Target, a sterol-binding protein from Actinomycetes: MVLDLSTVDFGGMTPEEFARMVKQASKGELEAAMRGPHRRAVLDEVFGRMSSRLRAERAGTLSAVIRWTITGEPADEYEQVIDSGTCTVGVPTGAAPRLSISTDPVSFLKLVSGNASGPALFMTRKLKLAGDLALGAGLTSYFDIPKA

Starting design, a 72-residue minibinder: SRRELRRYARVIKKLAKFMPREIRKELRRIAKIGSAEEVERELEELGNRIPNSMILNLFKMVDEVFEEIDKD

The site is a largely helical patch of the target running from about Ala116 to Ala137. Pro119, Phe122, Met123, Leu133 and Ala137 give it a hydrophobic floor, while Ser117, Thr124, Arg125 and Lys126 form a polar, positively charged border. The binder lays its fourth helix across the floor and reaches the border with that helix's far end and with its first and third helices. Residues numbered above 100 belong to the target, the rest to the binder. Every structure and binding effect described here is a computed prediction; nothing has been measured.

Each design is made from, and compared with, the best so far, called the incumbent. The first carries E40D and is expected to be a much weaker binder. In helix 3, the binder's Glu40 rests against target Thr124 and forms a salt bridge with Lys126. Aspartate, shorter by one methylene, keeps the salt bridge but loses the threonine. The position therefore seems to need reach as well as charge.

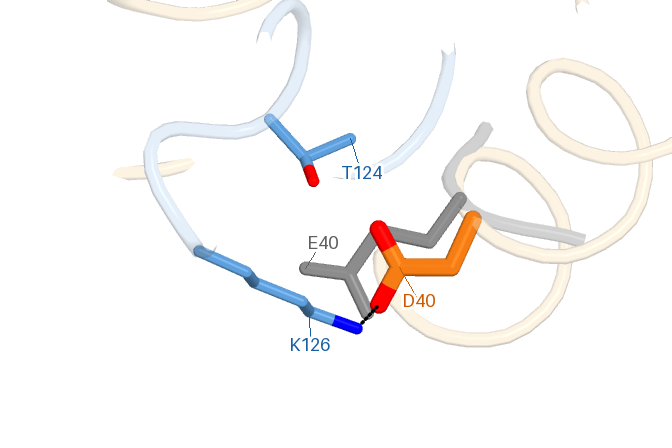
E40D beside target Thr124 and Lys126, with the old side chain in gray, the new one in orange and target residues in blue. These views use one predicted model apiece and draw its polar contacts as dashes; a bond that most other predictions lack is treated as absent in the text.

With F59L, the design is expected to bind about as well as the incumbent, which stays. The binder's Phe59 sits among target Gly118, Phe122, Leu129, Gly136 and Ala137. Leucine holds on to Phe122 and Ala137, gives up the others and picks up Leu133. An aliphatic side chain can apparently fill enough of this hydrophobic hollow to stand in for the ring.

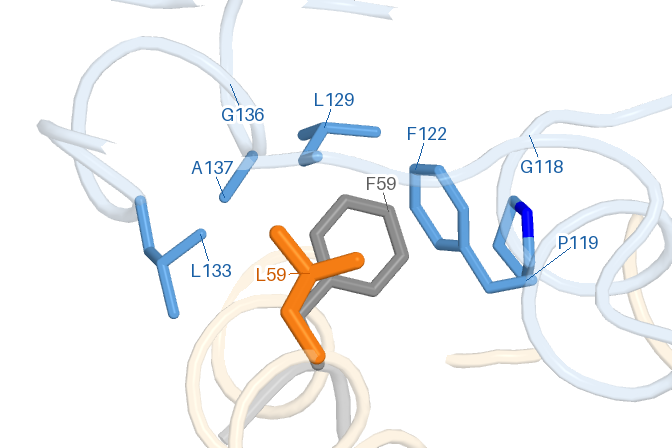
F59L among target residues including Phe122, Leu129, Leu133 and Ala137.

Y8K and L56M together are expected to make a far weaker binder. In the incumbent, Tyr8 of helix 1 leans on target Thr124, and Leu56 of helix 4 covers target Leu133 and Ala134. The mutant cannot be placed reliably on the target, so there are no new contacts to read. A lysine may be unwelcome near the positive border, but the effects of the two mutations cannot be separated.

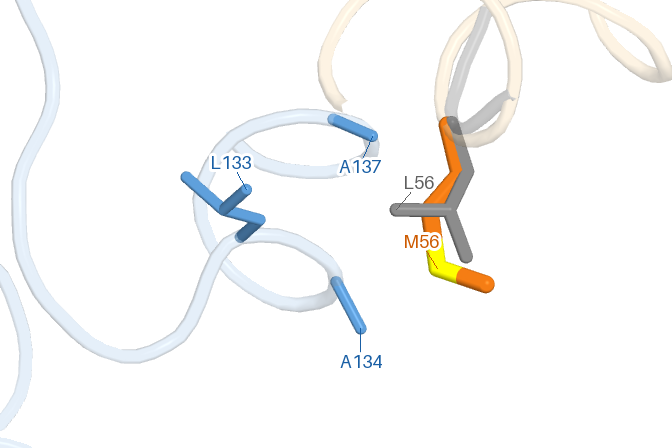
L56M with target Leu133, Ala134 and Ala137.

The next design pairs I50L with L56A, and the expectation is again a much weaker binder. The binder's Ile50, in the loop before helix 4, only grazes target Pro119. Alanine at 56 removes most of the side chain that meets target Leu133 and Ala134, a plausible cost. The modelled complex is too uncertain to confirm this, however, and the loop mutation may share the blame.

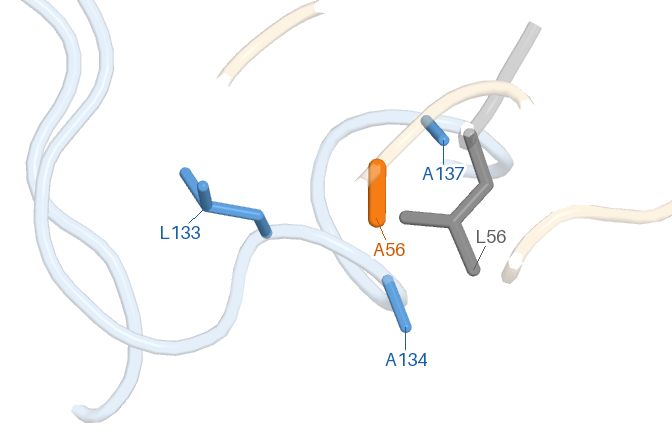
L56A facing target Leu133, Ala134 and Ala137.

I55V is expected to give a stronger binder, and it becomes the incumbent. Valine, in helix 4, meets the same target residues as isoleucine, Pro119 and Ala137. The differences lie along the binder's helix 3: Glu44 gains a salt bridge to target Lys126, the Gly47 backbone hydrogen-bonds to Ser117, and Asn48 bonds to that serine's backbone, although Leu43 leaves Met123. Trimming one carbon may let the binder settle against the polar border while keeping its hydrophobic footing.

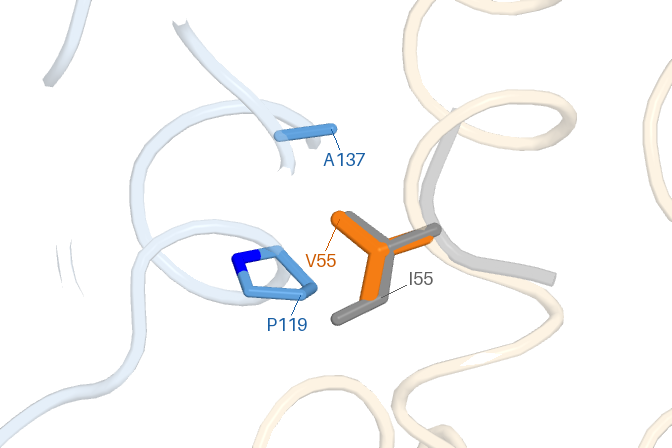
I55V against target Pro119 and Ala137.

Adding L5A to the Val55 design yields what is expected to be a far weaker binder. Neither leucine nor alanine at this helix 1 position makes lasting contact with the target. Yet helix 3 rearranges its contacts, gaining some while losing those of Glu40 with target Thr124, Glu44 with Lys126 and Gly47 with Ser117. The effect is presumably indirect, with Leu5 helping to hold the binder's helices in register.

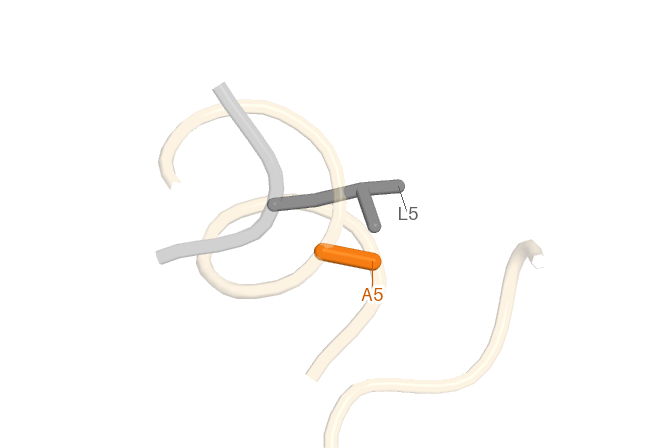
L5A, with the old binder laid onto the new pose and no target residue near enough to draw.

A design carrying G47N and F66Y is expected to be much weaker as a binder. Asn47 hydrogen-bonds to target Ser117, as the glycine backbone does, and also touches Pro119. Tyr66 lies against target Arg125 like the phenylalanine and adds a hydrogen bond to the Met123 backbone. Despite these gains, the binder's Glu40 loses Thr124, Glu44 its salt bridge and Asn48 its bond to Ser117. A side chain at 47 may displace helix 3, though neither mutation is tested alone.

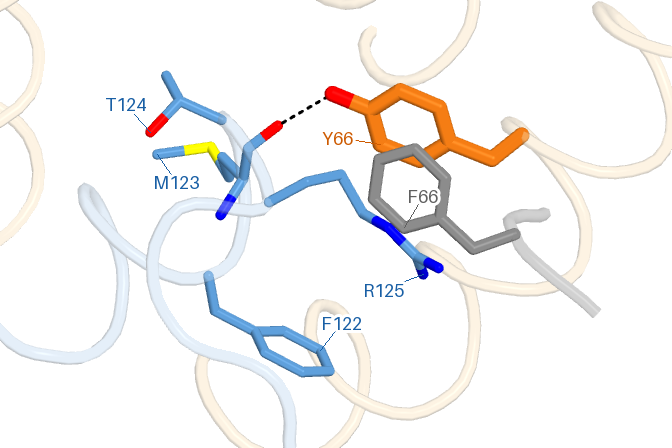
F66Y near target Phe122, Met123, Thr124 and Arg125.

For K60G, the prediction is a much weaker binder. The binder's Lys60 only brushes target Leu133, and glycine does the same, so the local contact explains little. Farther away, Glu40 parts from target Thr124, Gly47 from Ser117 and Ile50 from Pro119. Glycine is a poor helix former, and placing it in the middle of helix 4 probably loosens the scaffold that presents the interface.

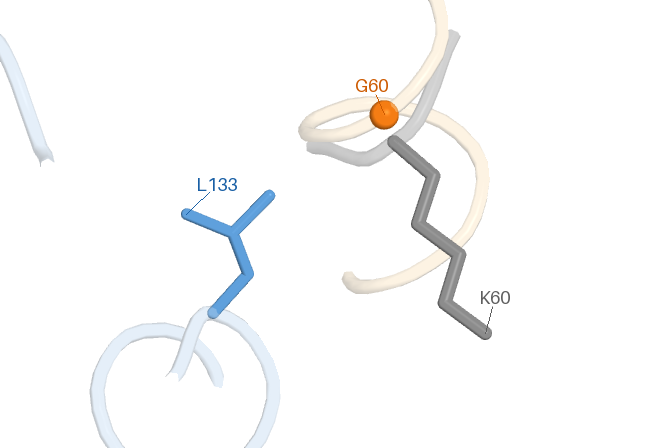
K60G next to target Leu133.

Y8Q is expected to weaken binding greatly. The ring of the binder's Tyr8 lies against target Thr124, which glutamine scarcely reaches. Glu40 also loses that threonine, and the links from Glu44 to Lys126 and from Gly47 to Ser117 disappear. A broad, rigid ring seems to brace this edge of the interface in a way that a flexible amide does not.

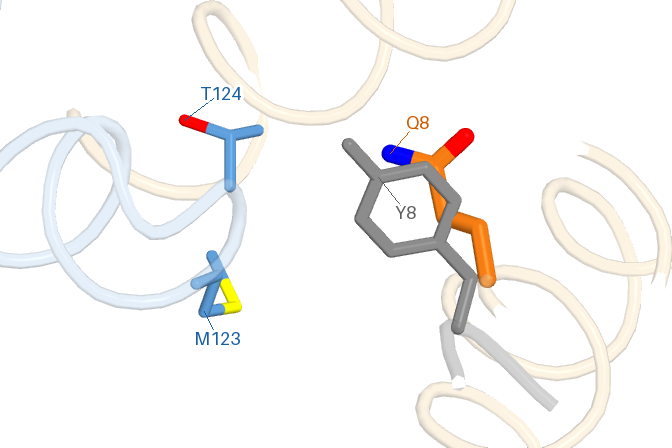
Y8Q with target Met123 and Thr124.

Combining F66W with D72E produces a design expected to be a stronger binder, and both mutations join Val55 in the new incumbent. Trp66 keeps the phenylalanine's contact with target Arg125 and adds a hydrogen bond to the backbone of Phe122; an indole has an NH to donate, which a phenyl ring lacks. The binder's terminal residue 72 has no persistent target contact as either aspartate or glutamate. The visible change is thus at 66, but a contribution from Glu72 cannot be excluded.

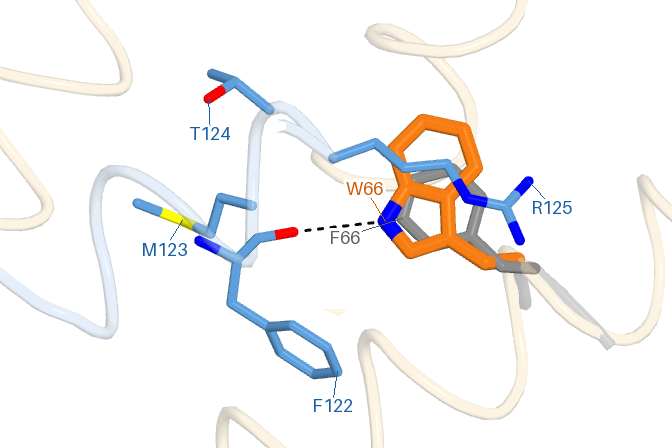
F66W alongside target Phe122, Met123, Thr124 and Arg125.

E44F with G47V is expected to be a far weaker binder than this incumbent. The binder's Glu44 touches target Ala120 and pairs with Lys126, whereas phenylalanine lies on Ala116 and Ser117. Val47 meets target Pro119 but lacks the glycine's backbone bond to Ser117, and neighbouring Asn48 loses its bond to the serine backbone. Together the mutations exchange polar interactions for nonpolar contact, apparently a poor trade at this border.

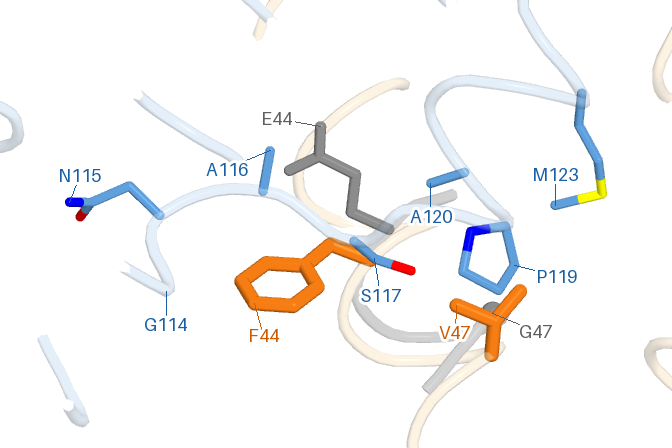
E44F and G47V near target Ala116, Ser117, Pro119 and Ala120, with the old binder laid onto the new pose.

A much weaker binder is expected from W66I. Isoleucine still touches target Arg125, but its side chain cannot hydrogen-bond to the Phe122 backbone. Along the same binder helix, Phe59 loses target Pro119 and Asp63 loses Phe122. A purely nonpolar, beta-branched residue may seat this end of helix 4 badly, with consequences beyond the missing bond.

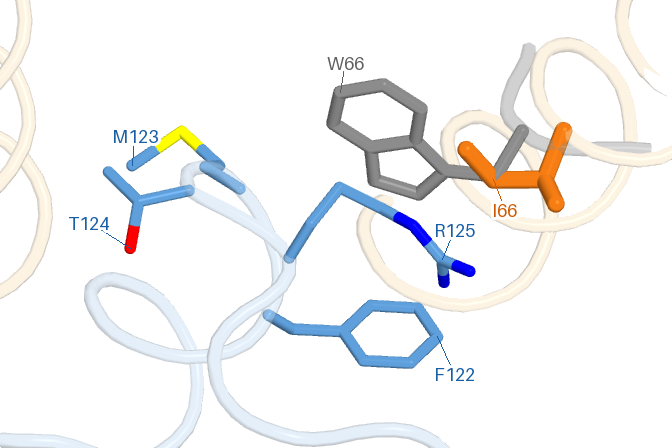
W66I with the target stretch from Phe122 to Arg125.

W66N, at the same position, is expected to be neither stronger nor weaker to any clear degree, and Trp66 is retained. Asparagine also stays against target Arg125 without bonding to Phe122, so that bond cannot be essential. Here the binder's Arg7 gains a hydrogen bond to the target's Met123 backbone and a contact with Arg125. These may offset the losses, which include the bonds between Asn48 and target Ser117.

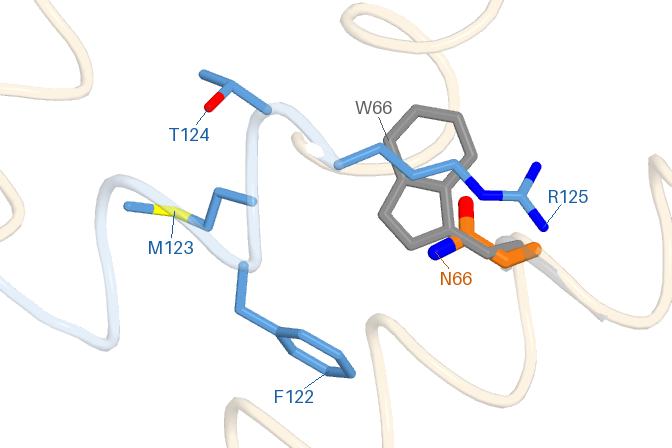
W66N beside target Phe122, Met123, Thr124 and Arg125.

When G47F and W66E are introduced together, the design is expected to bind far more weakly. Locally both look reasonable: Phe47 spreads over target Pro119, Ala120 and Met123, and Glu66 forms a salt bridge with Arg125. But the hydrogen bonds from these positions to Ser117 and Phe122 are gone, and the binder's Glu40 and Leu43 both leave target Thr124. Bulk at 47 may wedge helix 3 away, although the part played by Glu66 is unresolved.

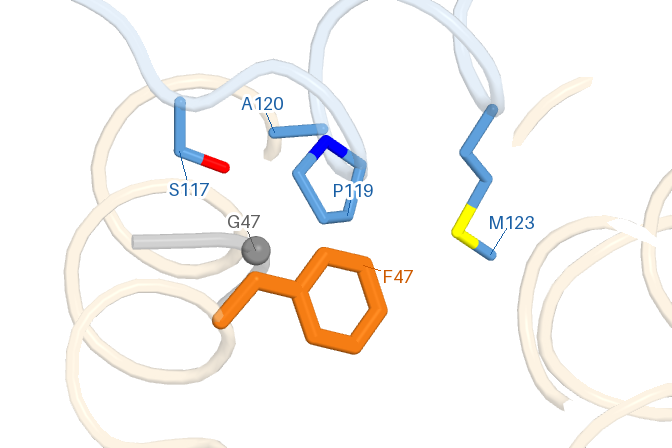
G47F with target Ser117, Pro119, Ala120 and Met123.

The L43F design is expected to be a much weaker binder. In helix 3, Leu43 contacts target Thr124, and phenylalanine extends this to Met123. Meanwhile the binder's Leu15 loses Met123, Glu40 loses Thr124, and Glu44 no longer pairs with Lys126. The larger ring appears to win its extra contact by crowding its neighbours out of theirs.

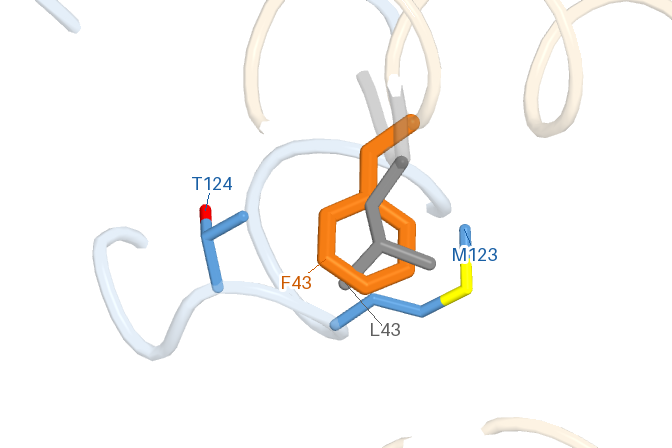
L43F against target Met123 and Thr124.

From E44Y and L56M, a far weaker binder is expected. Tyr44 lies across target Ala116, Ala120 and Leu121 but has no negative charge to offer Lys126, and the bond from the binder's Gly47 to Ser117 is lost. Met56 keeps target Leu133 and Ala134 while dropping Ala137, which Leu56 reaches in the incumbent. Either the lost salt bridge or the altered hydrophobic fit could be responsible, or both.

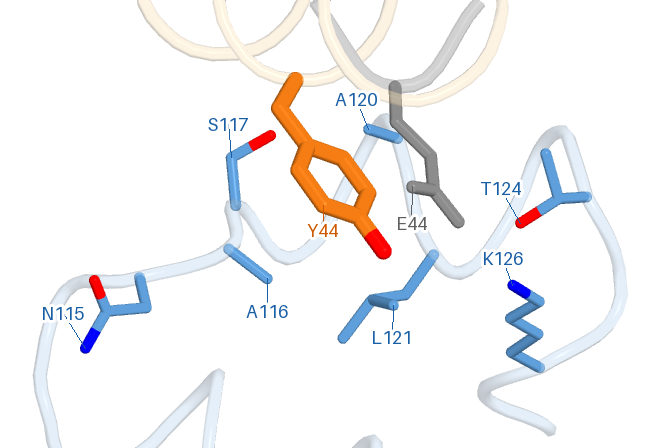
E44Y among target residues including Ala116, Ala120, Leu121 and Lys126.

L58K is expected to make the binder much weaker. Leu58, in helix 4, sits on target Pro119 and Met123, whereas lysine finds no stable partner on the target. The disruption spreads, separating the binder's Tyr8 from Thr124 and Leu56 from Leu133. Burying a charge on a hydrophobic surface is costly, which probably explains why lysine cannot take the leucine's place.

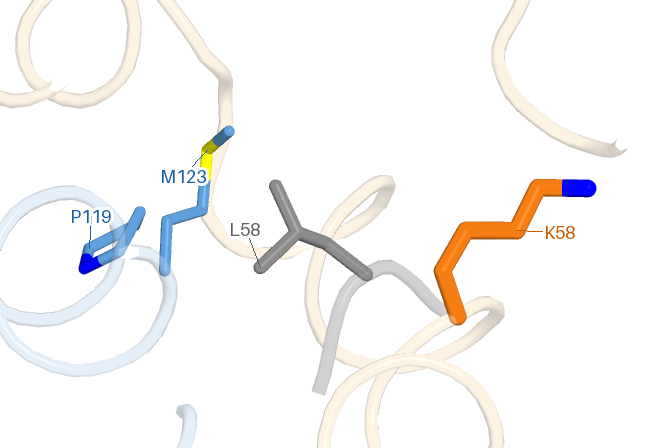
L58K with target Pro119 and Met123.

The best design overall carries I55V, F66W and D72E, and is expected to be a much stronger binder than the starting design.

Its sequence is: SRRELRRYARVIKKLAKFMPREIRKELRRIAKIGSAEEVERELEELGNRIPNSMVLNLFKMVDEVWEEIDKE

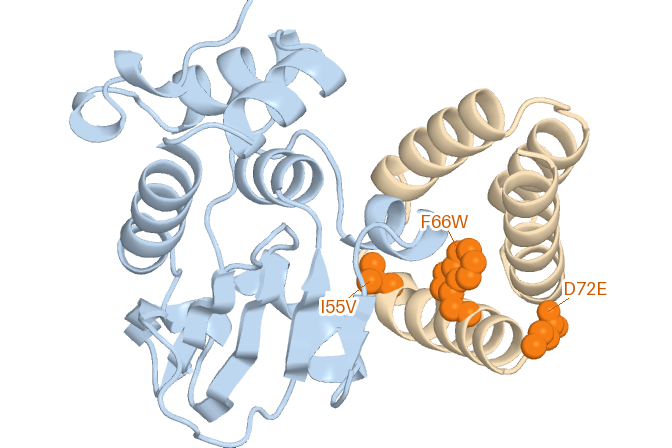
The whole final complex, with the target in pale blue, the binder in pale orange and the side chains that differ from the start as orange spheres.

The predictions favor a binder that covers the target's hydrophobic floor with nonpolar side chains from helix 4: Val55, Leu56, Leu58, Phe59 and Val62. Valine is preferred to isoleucine at 55, leucine serves about as well as phenylalanine at 59, and lysine is strongly disfavored at 58. At position 66, beside target Arg125, tryptophan and asparagine fare similarly while isoleucine fares poorly. The binder's Asp70 supplies that arginine with a countercharge.

Along the polar border, the favored arrangement has binder glutamates at 40 and 44 reaching target Lys126, Tyr8 and Leu43 resting on Thr124, and Gly47 and Asn48 hydrogen-bonding to Ser117. The models argue against shortening Glu40, enlarging Leu43 or giving up the ring at 8. Every design with a larger residue at 44 or 47 is also predicted to bind much more weakly, even with new contacts, though each carries a second mutation. Finally, the predictions favor keeping Leu5 and avoiding glycine at 60, positions that have little or no contact with the target but probably hold the binding surface in shape.